# Editing a minibinder against a four helix bundle

A tryptophan offers its broad indole ring at one end of a helical surface of small hydrophobic residues and scattered charges. That surface belongs to our target, a four helix bundle protein from the Terrabacteria group.

Target sequence: MSDFRKLEVWQLARRLVADLYVITEGWPRSERYGLASQIQRAGVSIAANVAEGSGRKADGDFRRFVDFALGSASEVECLLILAGDLNLSHTAELETGIEDVRRVRRMLIGLRRSL

The starting binder, with 69 residues and three helices: MSEISKKALEKIKKALEKAESPEEKFSAEKALEFLEEFDKEEKGEITAKEFAKFAKNQLKDYDEFYKKR

A model of the two together, with the target as the first chain:
Amino acid sequence: MSDFRKLEVWQLARRLVADLYVITEGWPRSERYGLASQIQRAGVSIAANVAEGSGRKADGDFRRFVDFALGSASEVECLLILAGDLNLSHTAELETGIEDVRRVRRMLIGLRRSL
Amino acid sequence: MSEISKKALEKIKKALEKAESPEEKFSAEKALEFLEEFDKEEKGEITAKEFAKFAKNQLKDYDEFYKKR
């Protein structure tokens, strides 16, 4: 049961990290140092926290890491919206990334409620 | 692997070959390492705990490379 829920969120987080790199890869070099790196790091943080929490036996510990992952997901969404405001990517690519992170957030909220 | 993951892997490999700055090289290397380690966990070659340790080290690498002001 726990592996099933971890697996779904896990696969979405993997897809998100890959999508975030692809989205930011074509940005101007000036943004790769700043905004792009922040988005990439936040994406990795989601996966890191999900993996860390899934190794915890106590639900309270797992919930804490899920909350950290939710924070990182909110950061990714906010930074992707900012990237759209700055015209850094084609709208369709940004919408894909925002949709991916919103799905990850929805799965994390569901997981948190079950803990 | 999904079609999106395969396309991303190819883009990252090409970006690493063309990297002209330390930032470009760092970003491409970290993305490639992430996808490769994730694939190992998916195949059962490493555990989720081992992946979590790997991912924490990547976060530390980002923090150290870009240094906070």
């Amino acid at each position: 049961m726990s592996d099933f829920r971890k697996l779904e969120v896990w696969q979405l987080a993997r897809r998100l990290v890959a999508d975030l790199y692809v989205i930011t890869e074509g940005w101007p070099r000036s943004e790769r140092y700043g905004l792009a790196s922040q988005i990439q790091r936040a994406g990795v943080s989601i996966a890191a926290n999900v993996a860390e929490g899934s190794g915890r036996k106590a639900d309270g510990d797992f919930r804490r890491f899920v909350d950290f992952a939710l924070g990182s997901a909110s950061e990714v969404e906010c930074l992707l919206i900012l990237a759209g405001d700055l015209n850094l990517s084609h709208t369709a690519e940004l919408e894909t990334g925002i949709e991916d992170v919103r799905r990850v957030r929805r799965m994390l909220i569901g997981l948190r409620r079950s803990l | 692997m999904s079609e999106i993951s395969k396309k991303a892997l190819e883009k990252i490999k090409k970006a690493l070959e063309k990297a002209e700055s330390p930032e470009e090289k760092f970003s491409a290397e970290k993305a490639l390492e992430f996808l490769e380690e994730f694939d190992k966990e998916e195949k059962g070659e490493i555990t989720a705990k081992e992946f979590a340790k790997f991912a924490k080290n990547q976060l530390k690498d980002y923090d150290e490379f870009y240094k906070k002001r």

Every structure and effect here is computed, with no experimental confirmation. All edits are to the binder, and each design is built on and compared with the best so far, the incumbent.

## F38Y/L59M

Problem: What do an added hydroxyl and a more flexible side chain do?

Solution: F38Y/L59M is predicted to be beneficial and becomes the incumbent. On helix 2, Y38 keeps the packing against target W10 and R14 and adds hydrogen bonds to target W10 and Q11. On helix 3, M59 covers target R41, V44 and S45, as leucine does. Neither edit can be credited alone.

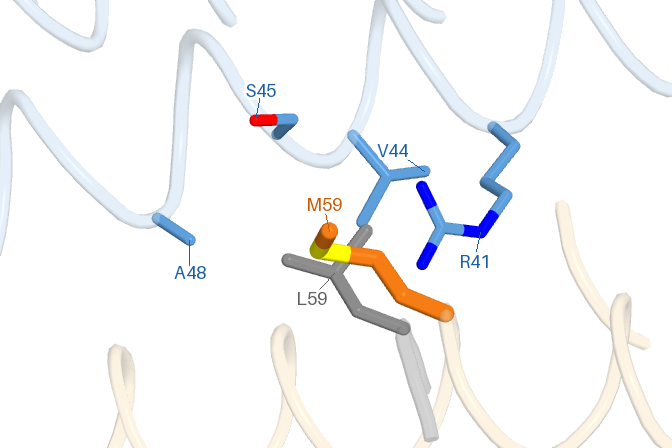
L59M beside target R41, V44, S45 and A48, with the old side chain gray, the new one orange and target residues blue. In every panel, a dashed line is a polar contact in that particular model; the description keeps to bonds found in a majority of the models.

## I4S/F34L

Problem: How do smaller residues fare on helices 1 and 2?

Solution: I4S/F34L is predicted to be strongly deleterious, leaving no reliable binding pose. In the incumbent, I4 only grazes target R15, whereas F34 rests on target R14, V17 and A47. Losing the ring is the likelier cause.

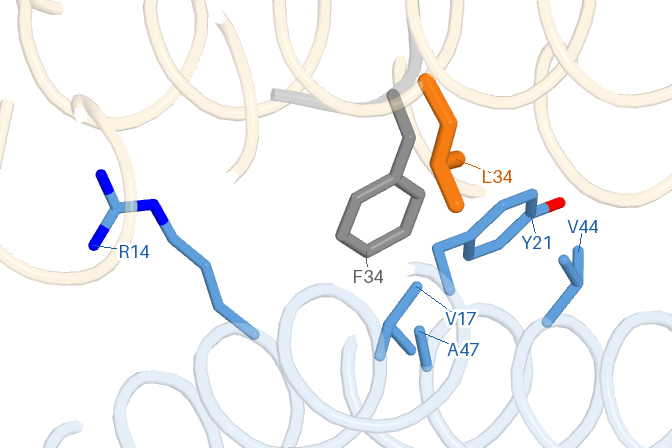
F34L among target R14, V17, Y21, V44 and A47.

## K11R/S27E/A31G/K56F

Problem: What happens when all three helices change?

Solution: K11R/S27E/A31G/K56F takes over as incumbent, with a large predicted benefit. R11 still meets target V22 and adds salt bridges to target E25 and E93. E27 trades a hydrogen bond with target Q40 for packing, and pairs with target R32. G31 largely withdraws from target Y21, which binder K30 and F34 now contact. F56 replaces a salt bridge to target E52 with packing across target A48, N49 and E52. Both charge pairing and added burial plausibly contribute.

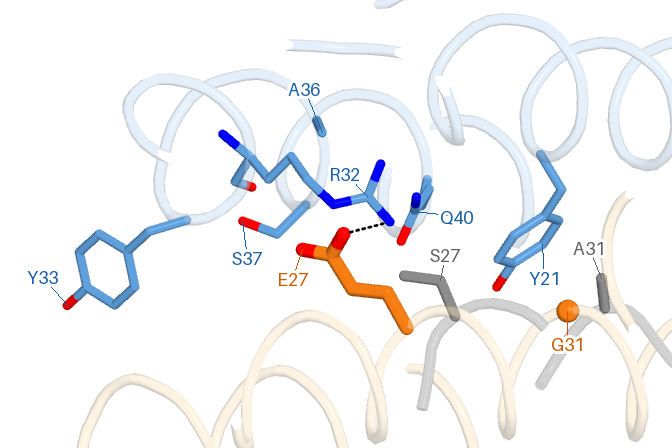
S27E/A31G with target Y21, R32, Y33, A36, S37 and Q40.

## F34Y/D63Y

Problem: Does the interface suit a new tyrosine on each of helices 2 and 3?

Solution: The prediction for F34Y/D63Y is strongly deleterious. Y34 gains a hydrogen bond to the backbone of target R14, but Y63 has no stable partner, whereas D63 forms a salt bridge with target R41. That lost pair may explain the drop.

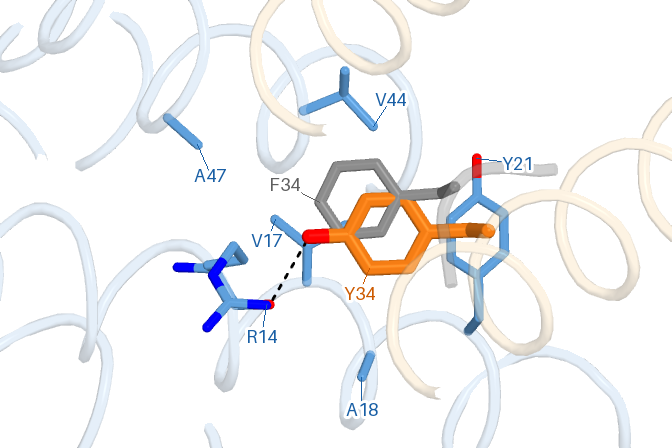
F34Y near target R14, V17, A18, Y21, V44 and A47.

## F56K/D63E

Problem: What if helix 3 regains a lysine and carries a longer acid?

Solution: F56K/D63E is also predicted to be strongly deleterious. E63 preserves the salt bridge to target R41. K56 pairs with target E52 but gives up the ring's packing on target A48, N49 and E52. This patch seems to prefer coverage to charge pairing, although the longer acid could carry its own cost.

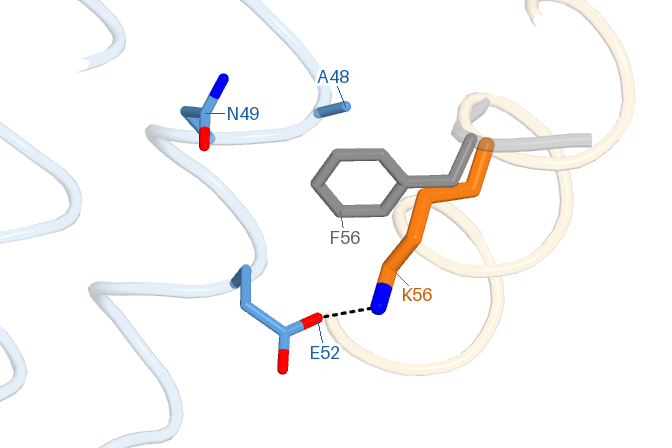
F56K facing target A48, N49 and E52.

## F34Y/A48I

Problem: How does tyrosine at 34 fare alongside a larger residue on helix 3?

Solution: F34Y/A48I is predicted to be beneficial, and both edits carry forward. Y34 again bonds to the backbone of target R14, and lies against target V17, A18 and Y21. Where binder A48 merely brushes target A51 and S54, isoleucine packs against target W10 and A51. Since Y34 is acceptable here, D63Y looks more responsible for the earlier loss.

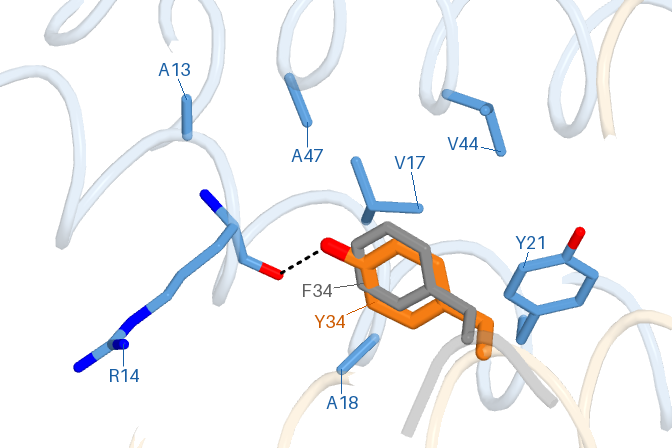
F34Y amid target A13, R14, V17, A18, Y21, V44 and A47.

## Y34N/Y38E

Problem: Can polar side chains take the place of two rings on helix 2?

Solution: Y34N/Y38E comes out as strongly deleterious in the prediction, with no dependable pose. Glutamate could in principle pair with target R14, which Y38 leans on. Asparagine, however, probably cannot replace Y34's coverage of target V17, A18 and Y21.

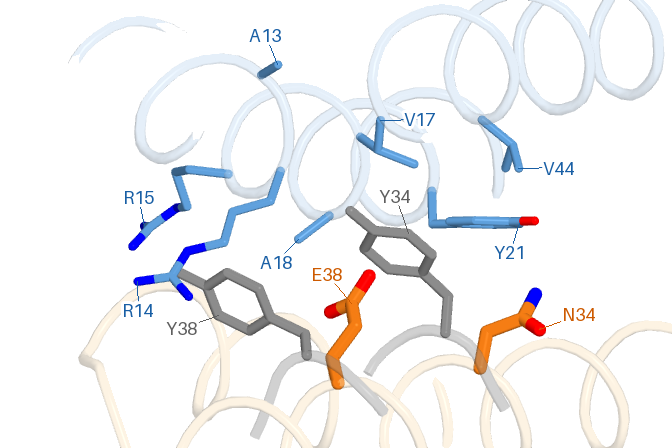
Y34N/Y38E laid onto the incumbent's pose, with target A13, R14, R15, V17, A18, Y21 and V44.

## A15I/E42V

Problem: What do branched hydrophobic residues do at the rim?

Solution: A15I/E42V is predicted to be deleterious. Before and after, position 15 only skims target E25, and position 42 target R14. Elsewhere, binder R11 loses packing on target V22 while binder Q58 gains it on target V44. These contacts offer no clear explanation.

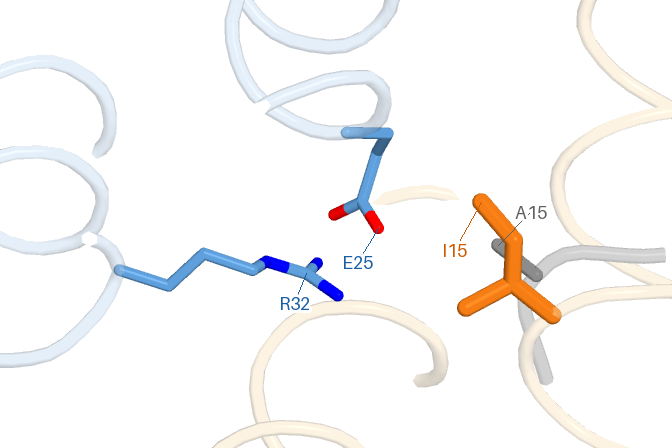
A15I near target E25 and R32.

## R11K/M59L

Problem: What follows from restoring two starting residues?

Solution: The predicted effect of R11K/M59L is neutral, so the incumbent stays. K11 packs against target V22 and E25 without arginine's salt bridges or backbone hydrogen bond, and L59 covers the same residues as methionine. This suggests that neither R11 nor M59 is essential to the earlier gains.

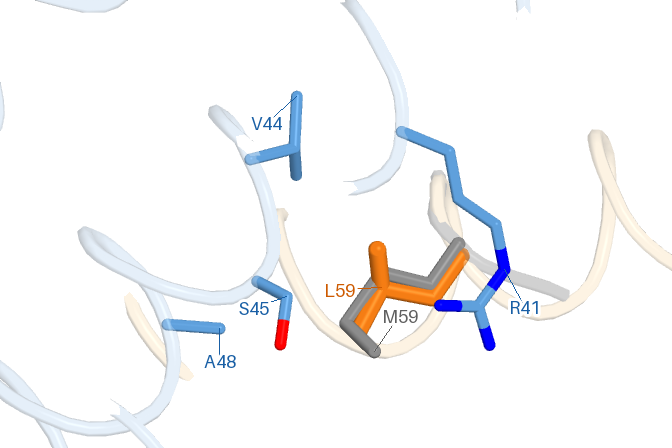
M59L against target R41, V44, S45 and A48.

## R11K/Y66F

Problem: What if that lysine comes with one less hydroxyl on helix 3?

Solution: R11K/Y66F is likewise predicted to be neutral and is not kept. K11 behaves as before, and F66 still rests on target S37 without tyrosine's hydrogen bond. These polar links may add little because water competes for them.

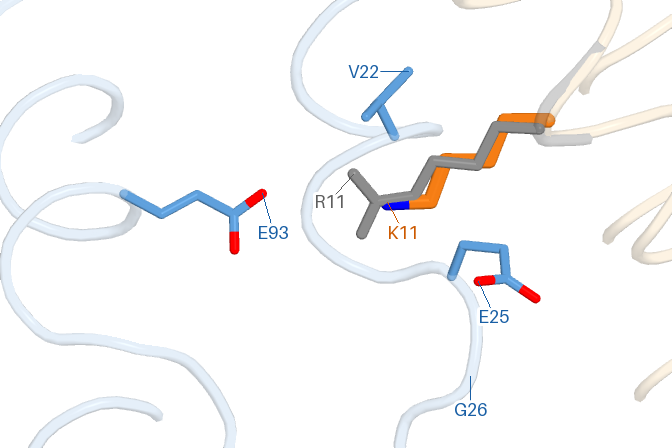
R11K with target V22, E25, G26 and E93.

## R11V/E27L/F51Y/Y62K

Problem: How does the interface respond to redistributed charges and rings?

Solution: R11V/E27L/F51Y/Y62K is predicted to be strongly deleterious, and its placement is uncertain. The edits remove the charges that pair with target E25, E93 and R32, alter the ring on target W10, and replace Y62, which hydrogen bonds to target Y21 and Q40. K62 might also repel target R41, but no single cause is isolated.

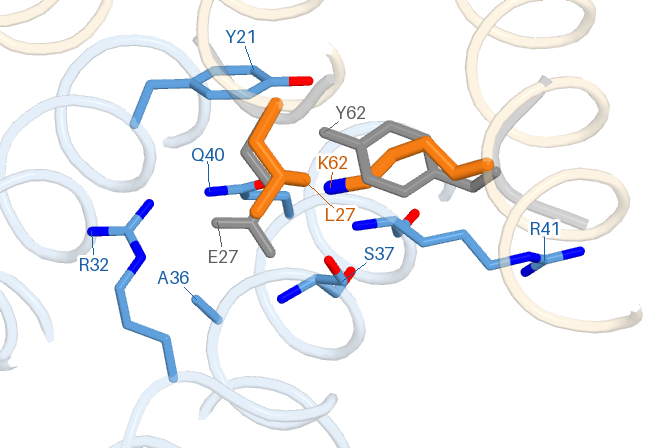
E27L/Y62K laid onto the incumbent's pose, with target Y21, R32, A36, S37, Q40 and R41.

## S21E/G31A

Problem: What do an acid in a loop and a methyl on helix 2 change?

Solution: S21E/G31A is neutral by prediction, and the incumbent stands. Unlike the unengaged serine, binder E21 forms a salt bridge with target R29, while A31 restores packing on target Y21. Extra contacts need not improve a design.

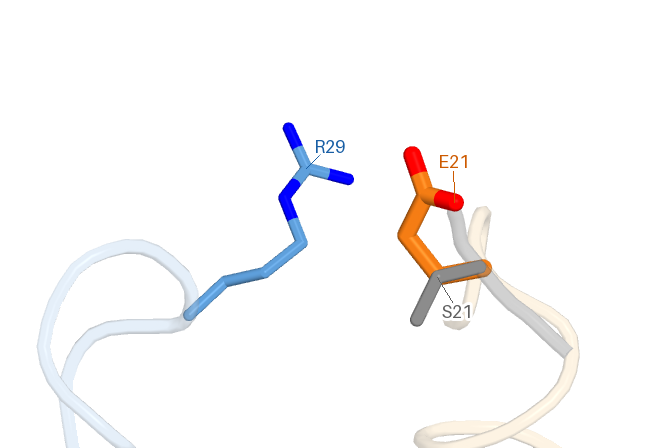
S21E beside target R29.

## I12R/M59Y

Problem: Do larger, more polar residues suit two packing positions?

Solution: A strongly deleterious effect is predicted for I12R/M59Y, with no trustworthy pose. In the incumbent, I12 meets target Y21 and E25, and M59 meets target R41, V44 and S45. Tyrosine may crowd a spot that accepts leucine or methionine, or arginine may disturb the packing of helix 1.

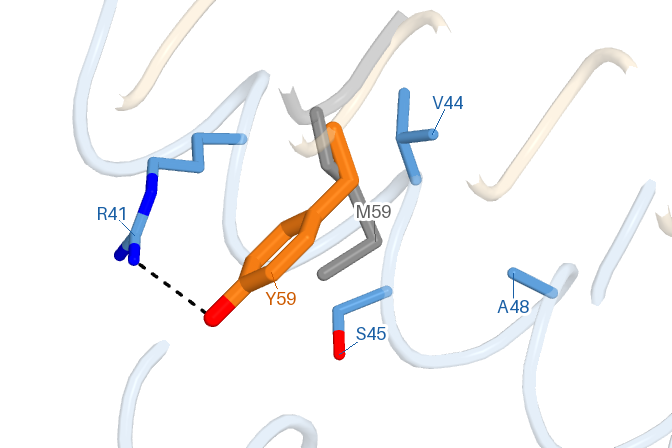
M59Y with target R41, V44, S45 and A48.

## A8M/A55G

Problem: What happens when one alanine grows and another shrinks?

Solution: A8M/A55G is predicted to be neutral and is set aside. M8 extends a glancing contact with target V22 into packing on target A18, D19 and V22, while G55 loses most of alanine's contact with target A48. The effects may cancel, or both may be small.

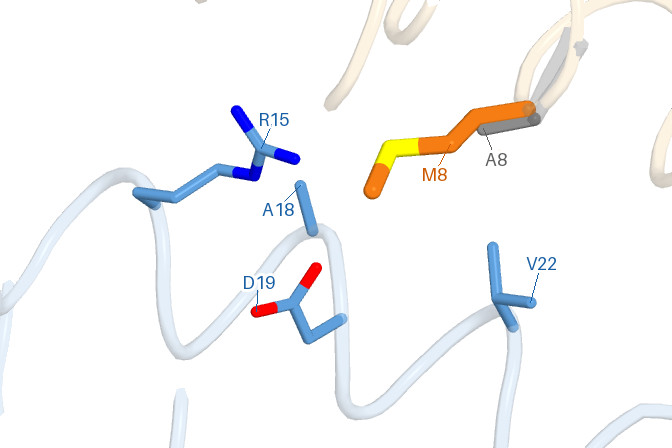
A8M alongside target R15, A18, D19 and V22.

## Y34H/A55I

Problem: How do a smaller ring and a bulkier aliphatic residue fare centrally?

Solution: Y34H/A55I is predicted to be strongly deleterious and cannot be placed reliably. Histidine may fall short of Y34's bond to the backbone of target R14, and isoleucine may not fit where A55 meets target A48.

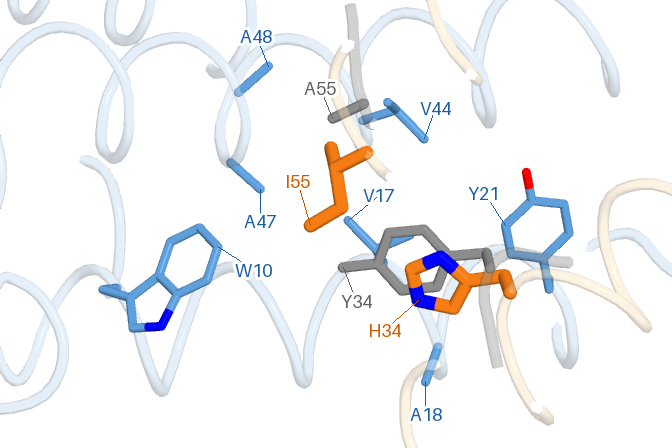
Y34H/A55I among target W10, V17, A18, Y21, V44, A47 and A48.

## Y38F/F56H

Problem: What if one ring becomes less polar and another more so?

Solution: The prediction for Y38F/F56H is deleterious. F38 rests on target R14 just as Y38 does, while H56 keeps target A48 and E52 but loses N49. Reduced coverage at 56 is a plausible cause, though it is not tested alone.

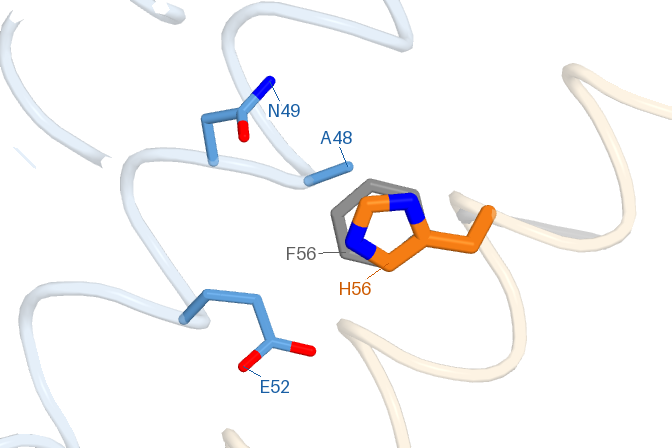
F56H facing target A48, N49 and E52.

## Y38L/E41S

Problem: What do smaller residues do near the end of helix 2?

Solution: Y38L/E41S is predicted to be beneficial and becomes the incumbent. L38 retains the packing on target R14. S41 hydrogen bonds to that arginine, replacing E41's salt bridge to it and contact with target W10. Binder S5 and E42 gain polar links to target R15 as binder I4 loses its packing there, so the benefit may reflect a local rearrangement.

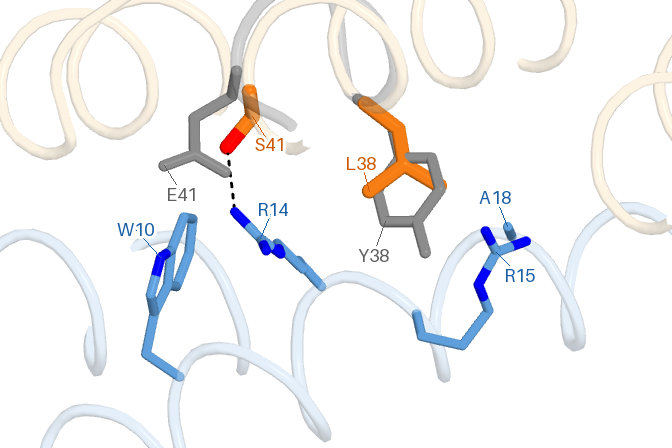
Y38L/E41S with target W10, R14, R15 and A18.

## What this target wants

The Y38L/E41S design is the best overall, with a confidently modelled interface and a large predicted improvement over the start. It carries K11R/S27E/A31G/F34Y/F38L/E41S/A48I/K56F/L59M.

Final sequence: MSEISKKALERIKKALEKAESPEEKFEAEKGLEYLEELDKSEKGEITIKEFAKFAFNQMKDYDEFYKKR

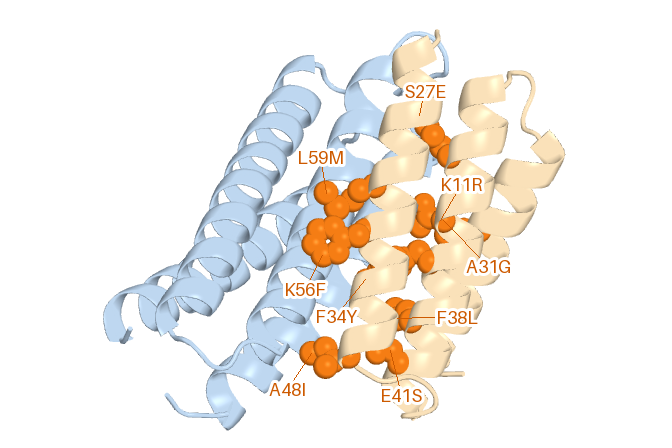
The final complex, with the target pale blue, the binder pale orange and side chains that differ from the start as orange spheres.

The edits come in groups, so preferences at single positions are inferences. On helix 2, the predictions favor a large aromatic at 34, over target V17, A18 and Y21, and a hydrophobic residue at 38, not necessarily a ring, against target R14. On helix 3, they favor I48 and F51 on target W10, a small residue at 55, phenylalanine at 56 across target A48, N49 and E52, and methionine or leucine at 59 over target V44.

Around this core, the favored polar partners are binder E27 for target R32, binder S41 for target R14, binder Y62 for target Y21 and Q40, and binder D63 for target R41. Binder positions 8, 21, 31 and 66 appear more tolerant, and 11 accepts lysine or arginine.

The predictions argue against shrinking the residue at 34, adding bulk at 55 or 59, putting charge at 12, making 56 polar, and removing the polar partners at 27, 62 or 63.